How does a small helical protein hold on to a surface made largely of loops and charges? Exposed backbone needs hydrogen-bond partners, charged side chains need counter-charges, and nonpolar groups need shelter from water. Our site, on a bacterial nucleotidyltransferase domain-containing protein, presents all these demands.

The target: MESENKNLLKLKELVTGFLKDEKVTILVFGSRARKENLPFSDVDIGIMPHNGFSDIKLALLREKIEDSSIPYKVDIVNLAEVSQGFRKEVLKDAVIWKD

The starting binder: SINFRRLLRLLRDLIEVIADKAGEAAKEATEEAAEALFEGFDLLEEGDYEKLKELAEKLAEFLFEEAPEYIKKSKEFDRIYKAIMKELSR

Predicted structure:
């Protein structure tokens, strides 16, 4: 419980810090957003660009997470590149990390 | 030498296999294992590799002992467990 909150905060700070100068919305979706997760469940992160977002920047973010001590398997999705149906489902229950 | 980040990820994968296949029957064991895994990532961050190796060895043993026999006989469990043992032997 306490370790889960600490580690999720570490991830939030890493991701929002890495993207601090990007014009994007950052959100969490899936089981964690619905509070249906297990302690070790994946973290599903969505990025909604306001005006485009580099595939290279996304790859660098994934690498930074991989090189960290973050314990979760992290799945990051560019929501501008998914189907409209998937995007609508994600946004129903999403938790906003950065707007 | 041991790649401790990879070792911890393999252990995470093994916990997931047990949780997925055994569900409620292994809930207590997988929750205890998850707490140990999180401690392992804390030790990785701190650079305490001697303690981390000890934790990883105990966690691998715990998961092998606690996993139901039908799971231990699966290809998926066997592959991950062997990779853990190989990494620990480096």
């Amino acid at each position: 419980m306490e370790s889960e909150n600490k580690n999720l905060l570490k991830l939030k700070e890493l991701v929002t810090g890495f993207l601090k100068d990007e014009k994007v919305t950052i959100l969490v979706f899936g089981s964690r957003a619905r509070k249906e997760n297990l302690p070790f469940s994946d973290v599903d992160i969505g990025i909604m660009p306001h005006n485009g977002f580099s595939d290279i920047k996304l790859a660098l973010l994934r690498e930074k997470i991989e090189d960290s001590s973050i314990p979760y398997k992290v799945d990051i999705v560019n929501l501008a590149e998914v189907s409209q149906g998937f995007r609508k489902e994600v946004l129903k229950d999403a938790v906003i990390w950065k707007d | 030498s041991i790649n401790f980040r990879r070792l911890l990820r393999l252990l995470r994968d093994l916990i997931e296999v047990i949780a997925d296949k055994a569900g409620e029957a292994a809930k207590e064991a997988t929750e205890e294992a998850a707490e140990a895994l999180f401690e392992g990532f804390d030790l990785l961050e701190e650079g305490d590799y001697e303690k981390l190796k000890e934790l990883a060895e105990k966690l691998a043993e715990f998961l092998f002992e606690e996993a139901p026999e039908y799971i231990k006989k699966s290809k998926e469990f066997d592959r991950i467990y062997k990779a853990i043992m190989k990494e620990l032997s480096r």

All structures and binding outcomes here are computed estimates, and none has been measured. Each candidate is built from, and compared with, the best design so far, called the reference. Changed residues always belong to the binder, and the residues they touch to the target.

## Candidate 1

Asn3, in a loop, and Met85, in helix 5, have no steady target contact. Do Asn3→Glu and Met85→Lys give better affinity?

Result: No, predicted affinity is about equal, so the starting design remains the reference. Neither new charge finds a steady partner.

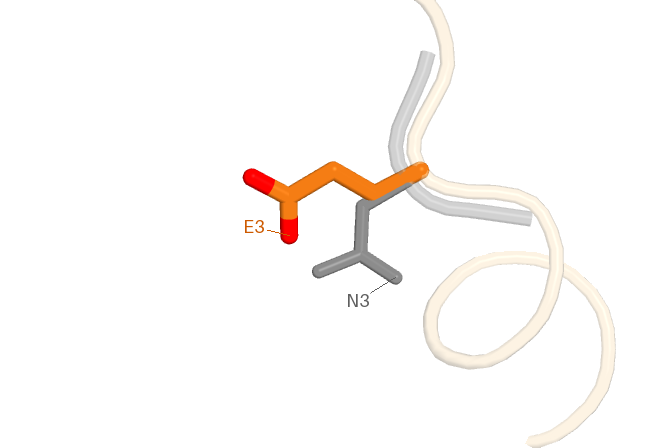
Asn3→Glu, with the old side chain gray and the new orange; target residues, blue in these close-ups, are too distant to appear. Dashes in these pictures mark polar contacts in a single prediction; the description keeps to bonds found in a majority of the models.

## Candidate 2

On helix 1, Arg5 hydrogen-bonds to the backbone of target Asp67 and Ser68, and Arg12 to that of Pro71 and Tyr72. What would you expect from Arg5→Thr with Arg12→Val?

Result: Probably much weaker binding. No reliable pose emerges. Arginine donates hydrogen bonds at the end of a long arm, and these short replacements presumably cannot reach the backbone.

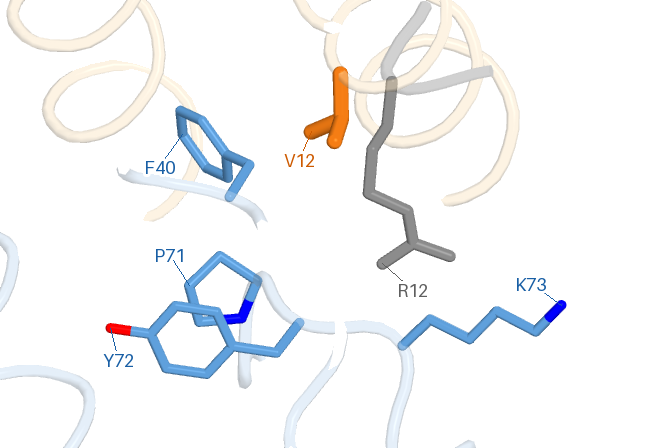
Arg12→Val beside target Phe40, Pro71, Tyr72 and Lys73.

## Candidate 3

On helix 2, Phe38 rests against target Ser3, Pro39, Phe40 and Pro71, while Asp42 forms salt bridges with Lys6 and Lys10. Is Phe38→Ser with Asp42→Asn an improvement or a regression?

Result: A large predicted regression, with the binder's placement uncertain. Losing the ring's nonpolar surface, the negative charge, or both could explain it.

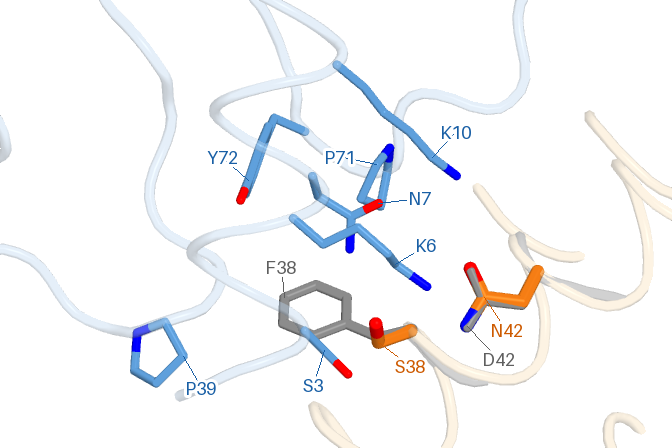
Phe38→Ser and Asp42→Asn overlaid on the reference pose, near target Ser3, Lys6, Lys10 and Pro71.

## Candidate 4

Arg5 holds the target backbone, Asp13 grazes Lys73, and Glu16 lies against Phe40, near the like charge of the target's own Asp42. Do Arg5→Gln, Asp13→Thr and Glu16→Arg raise affinity?

Result: No, predicted affinity is poorer. Arg16 gains a salt bridge with target Asp42, but Thr13 has no steady contact and Gln5 only brushes Glu66, Asp67 and Ser68. The lost backbone bonds may outweigh the new charge pair.

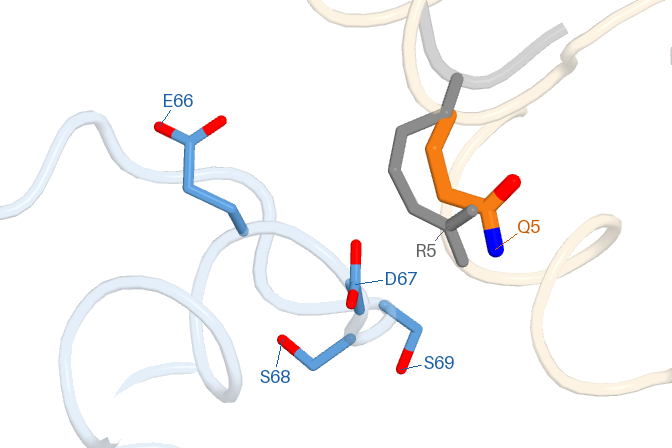
Arg5→Gln beside target Glu66, Asp67, Ser68 and Ser69.

## Candidate 5

Ile15 leans on target Phe40, while Asp78, in helix 5, has no steady contact. What might Ile15→Arg with Asp78→Arg do to binding?

Result: Probably strengthen it, and both changes enter the reference. Arg15 still touches Phe40 and adds a hydrogen bond to the Pro39 backbone, while Arg78 stays unengaged. Binder Arg12 and Leu37 now also meet Phe40, and Phe38 trades Pro39 for Asn7. Fuller coverage of Phe40 and the new bond are plausible causes, though neither change is tested alone.

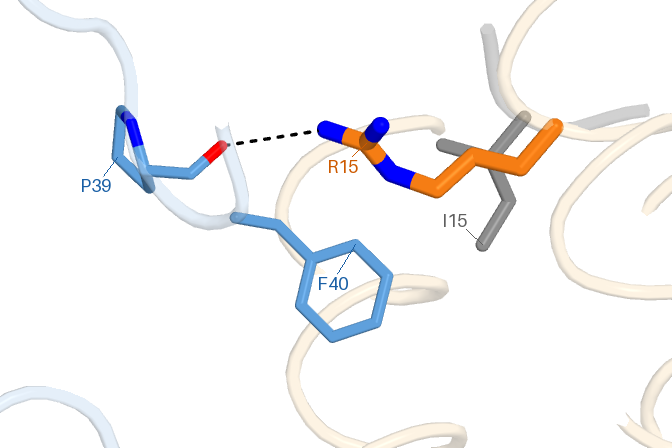
Ile15→Arg beside target Pro39 and Phe40.

## Candidate 6

Arg12 touches target Phe40 and Lys73 besides bonding to the backbone, and binder Asp42 pairs with Lys6. Is Arg12→Trp with Asp42→Gln a step forward or back?

Result: A long step back in the prediction, which finds no dependable pose. Tryptophan's rigid ring probably cannot reproduce arginine's hydrogen bonds, and neutral glutamine cannot form a salt bridge.

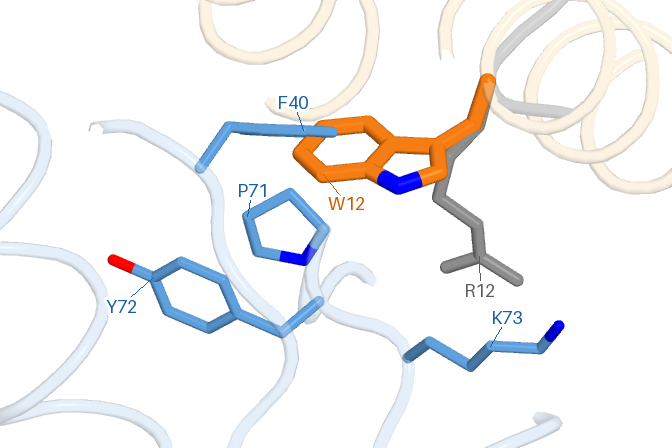
Arg12→Trp overlaid on the reference pose, near target Phe40, Pro71, Tyr72 and Lys73.

## Candidate 7

Arg5 bonds to the target backbone, Glu31 skims Pro39, and Phe41 lies across Ser69, Ile70 and Pro71. Do Arg5→Lys, Glu31→Met and Phe41→Trp improve affinity?

Result: No, predicted affinity is far poorer and the pose is unresolved. Lysine keeps the charge but lacks arginine's flat array of hydrogen-bond donors, and tryptophan may crowd the loop.

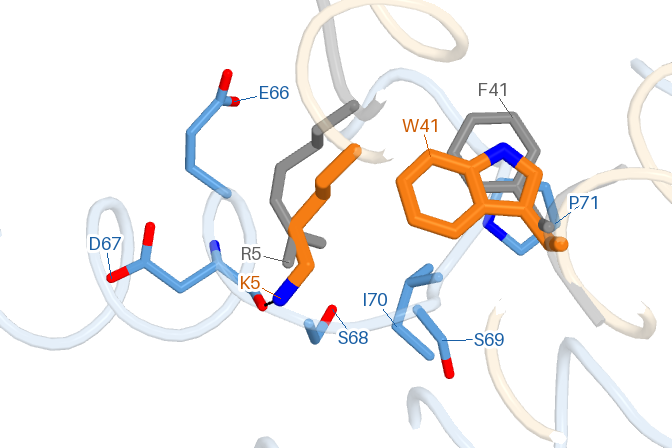
Phe41→Trp and Arg5→Lys along target Glu66 through Pro71.

## Candidate 8

Phe38 now nestles among target Ser3, Glu4, Asn7, Phe40, Pro71 and Tyr72. Phe41 covers the loop at Ile70, and binder Asp42 meets Lys6. What do you expect from Phe38→Glu, Phe41→Trp and Asp42→Glu?

Result: Probably a severe weakening, with no convincing complex. Burying a carboxylate near target Glu4 could be costly, although the larger ring and longer acid may also contribute.

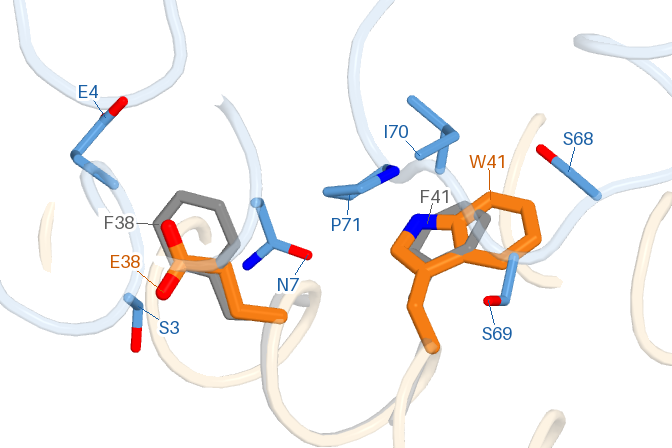
Phe38→Glu and Phe41→Trp overlaid on the reference pose, near target Glu4, Asn7, Ile70 and Pro71.

## Candidate 9

Arg9 engages both the charge and the backbone of target Glu66, Leu37 touches Phe40, and Phe41 touches Ser69 through Pro71. Do Arg9→Lys, Leu37→Ala and Phe41→Trp amount to an improvement or a regression?

Result: A steep predicted regression, leaving the docking uncertain. Lysine may not manage both of arginine's jobs, and alanine offers Phe40 less cover. Tryptophan again appears in a losing combination, though never alone.

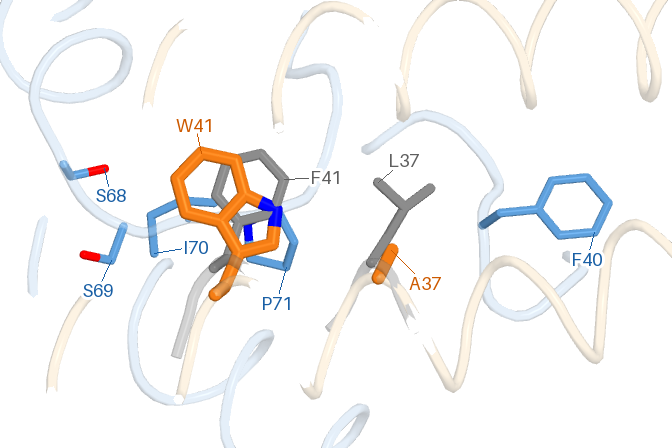
Phe41→Trp and Leu37→Ala near target Phe40, Ser69, Ile70 and Pro71.

## Candidate 10

Phe41 and Glu45 both touch target Ser69. Glu45 also hydrogen-bonds to it and forms a salt bridge with Lys10. Do Phe41→Tyr and Glu45→Thr give better affinity?

Result: No, computed affinity drops sharply, and no trustworthy pose remains. Threonine lacks glutamate's reach and charge, while tyrosine's hydroxyl may be hard to accommodate.

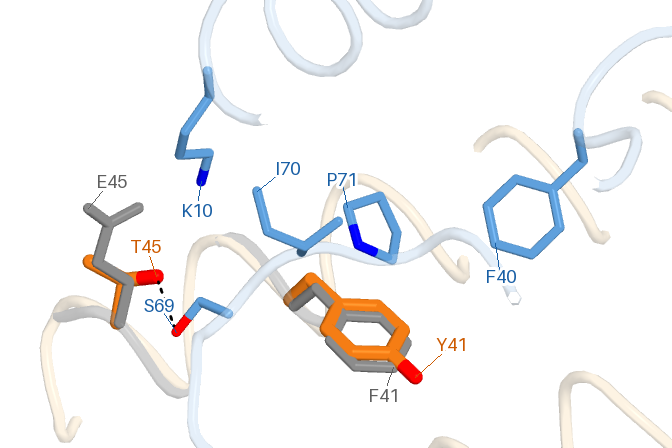
Phe41→Tyr and Glu45→Thr near target Lys10, Ser69, Ile70 and Pro71.

## Candidate 11

Arg5 grips the backbone at target Asp67 and Ser68, Leu37 meets Phe40, and Glu45 links Lys10 and Ser69. How would Arg5→Tyr, Leu37→Met and Glu45→Gln affect binding?

Result: They probably weaken it greatly, and the model cannot place the binder with confidence. Methionine stays nonpolar, so the likelier costs are losing arginine's donors and glutamate's charge.

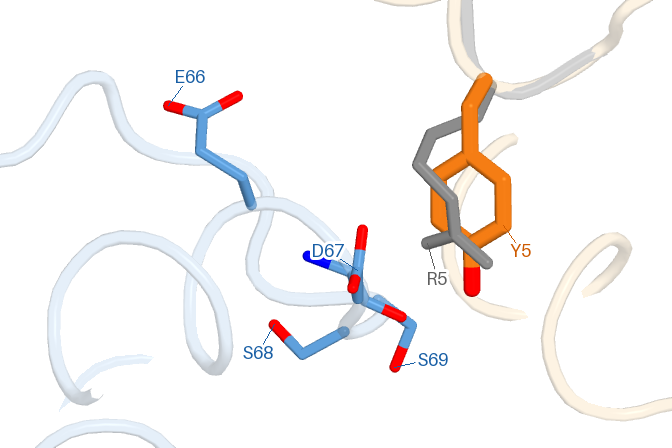
Arg5→Tyr overlaid on the reference pose, near target Glu66, Asp67, Ser68 and Ser69.

## Candidate 12

Ala34 and Phe38 both contact target Phe40, and binder Asp42 pairs with Lys6. Are Ala34→Asp, Phe38→Leu and Asp42→Gln a gain or a loss?

Result: A heavy predicted loss, without a settled pose. Aspartate brings charge against a nonpolar ring, leucine fills less space than phenylalanine, and glutamine forfeits the salt bridge. Any of these could matter.

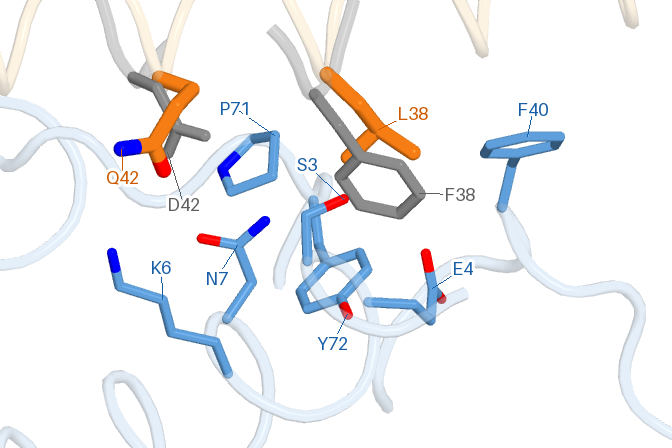
Phe38→Leu and Asp42→Gln near target Lys6, Asn7, Phe40 and Pro71.

## Candidate 13

Arg12 bonds to the backbone of target Pro71 and Tyr72, and Phe41 rests on Ser69 through Pro71. Do Arg12→Met and Phe41→Leu increase affinity?

Result: No, predicted affinity is much lower, and the arrangement is doubtful. Methionine is long but has no side-chain donor, and leucine may cover the loop less well than a flat ring.

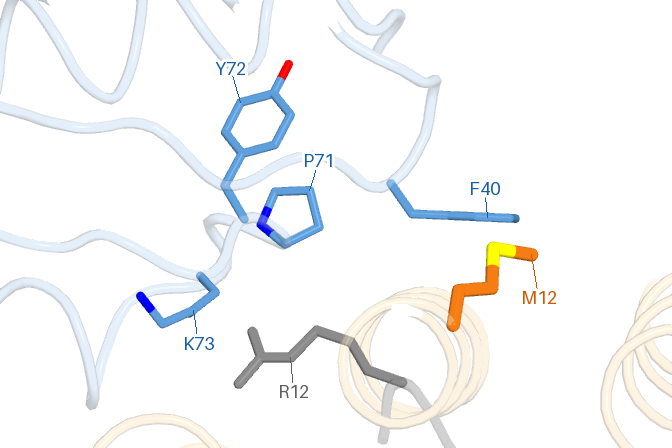
Arg12→Met beside target Phe40, Pro71, Tyr72 and Lys73.

## Candidate 14

Arg12 reaches the target backbone near Phe40 and Lys73, while Glu45 engages Lys10 and Ser69. What should Arg12→Lys with Glu45→Phe do?

Result: Probably weaken binding greatly, with no credible pose. Positive charge alone may not suffice at position 12, but losing Glu45's polar contacts could equally be responsible.

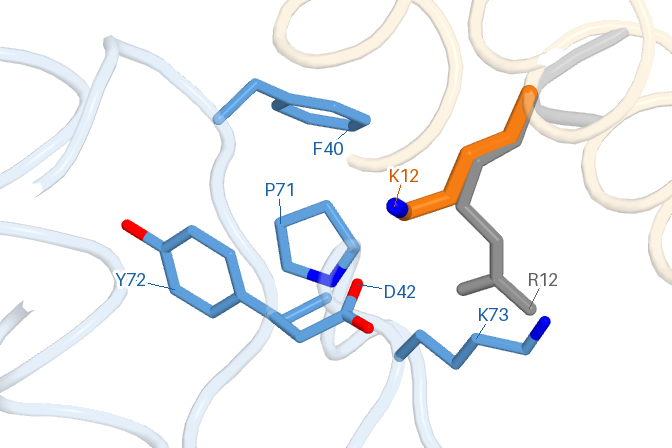
Arg12→Lys overlaid on the reference pose, near target Phe40, Asp42, Pro71 and Tyr72.

## Candidate 15

Neither Asp20, in helix 1, nor Phe64, in helix 3, touches the target steadily. Is Asp20→Glu with Phe64→Met an improvement or a regression?

Result: A predicted improvement, and both changes are carried forward. The new residues also lack steady target contacts, so the interface does not explain the gain.

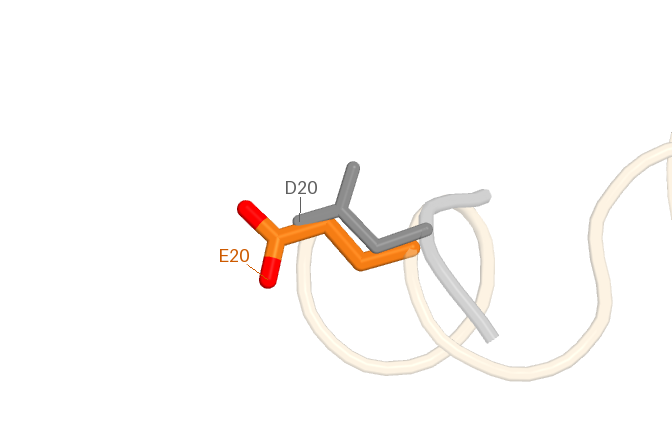
Asp20→Glu, with no target residue close enough to draw.

## Candidate 16

Phe38 sits between the target's N-terminal region and its loops, binder Asp42 pairs with Lys6, and Leu44 grazes Ser69. Do Phe38→Ser, Asp42→Trp and Leu44→Tyr give better affinity?

Result: No, far poorer in the model, which settles on no clear pose. Rings added elsewhere seem unable to make up for the one removed at 38 and the lost charge.

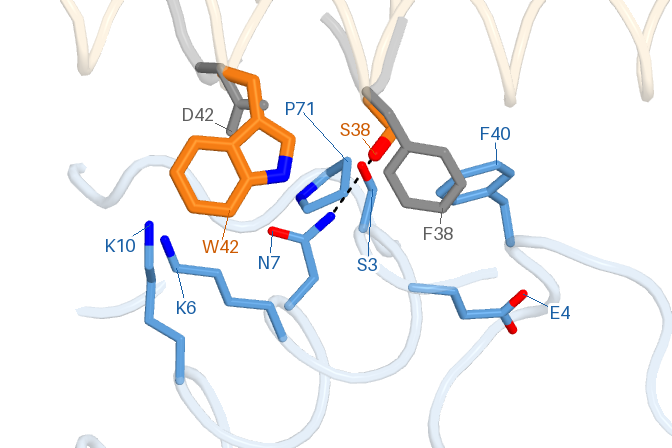
Phe38→Ser and Asp42→Trp near target Lys6, Asn7, Phe40 and Pro71.

## Candidate 17

Ala34 and Leu37 both lie against target Phe40. What would you expect from Ala34→Val with Leu37→Val?

Result: Probably much weaker binding. Val34 still touches Phe40, but Val37 loses steady contact. Binder Arg12 also slips off Phe40 and Lys73, and Phe38 off Ser3. Extra bulk at 34 and shorter reach at 37 may disturb the fit, and valine generally suits helices less well.

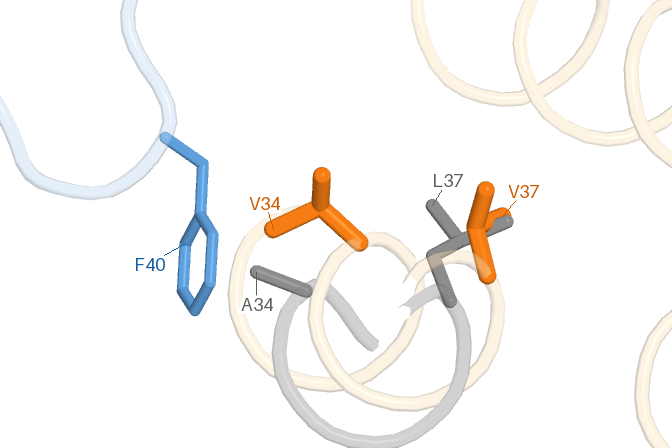
Ala34→Val and Leu37→Val beside target Phe40.

## Candidate 18

Leu37 contacts target Phe40, and Phe41 spans Ser69, Ile70 and Pro71. Does Leu37→Met with Phe41→Leu help or hurt?

Result: It hurts considerably in the prediction, and the binder's position becomes uncertain. Both replacements are nonpolar, which suggests that shape matters here as well.

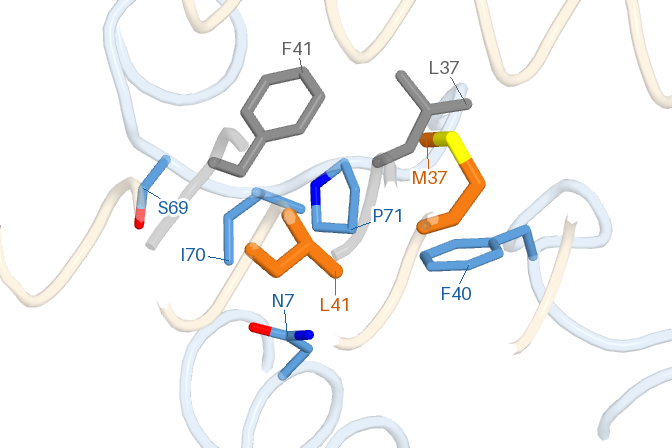
Phe41→Leu and Leu37→Met near target Phe40, Ser69, Ile70 and Pro71.

## Candidate 19

Glu35 touches target Met1, while Ala25, in helix 2, and Ile71, in helix 4, have no steady contact. Do Ala25→Glu, Glu35→Asp and Ile71→Val improve affinity?

Result: Yes, predicted affinity is better, and all three are kept. None of the new residues contacts the target steadily, so the cause is unclear.

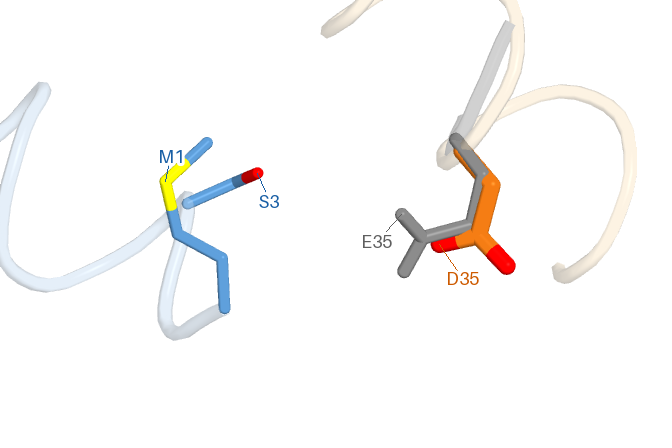
Glu35→Asp near target Met1 and Ser3.

## What the target asks for

Candidate 19 is the best design overall, predicted to bind far better than the start and with a confidently modelled interface. It carries Ile15→Arg, Asp20→Glu, Ala25→Glu, Glu35→Asp, Phe64→Met, Ile71→Val and Asp78→Arg.

Its sequence: SINFRRLLRLLRDLREVIAEKAGEEAKEATEEAADALFEGFDLLEEGDYEKLKELAEKLAEFLMEEAPEYVKKSKEFRRIYKAIMKELSR

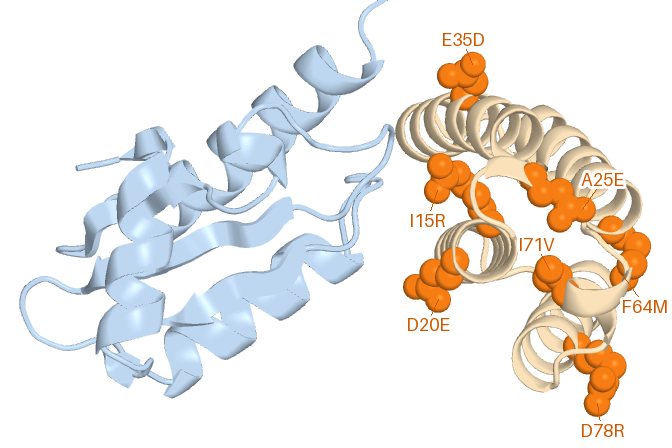
The final complex, with the target pale blue, the binder pale orange, and side chains that differ from the start as orange spheres.

So what do the predictions favor? Changes always come in groups, so each position's role is an inference. On helix 1, they favor arginines at 5, 9 and 12, hydrogen-bonding to the target backbone at Glu66 through Ser68 and at Pro71 and Tyr72, with Arg9 also pairing with Glu66's charge. Arg15 arrives with a gain, though its contacts do not persist in the final model.

On helix 2, they favor a small Ala34 and a longer Leu37 against target Phe40, with phenylalanines at 38 and 41 around Pro71. Acids at 42 and 45 complement target Lys6 and Lys10.

The predictions argue against shortening the arginines, neutralizing the acids, resizing the rings or adding charge among the nonpolar contacts. Even combinations of conservative swaps fare badly there, while every predicted gain leaves this core in place and varies residues outside it.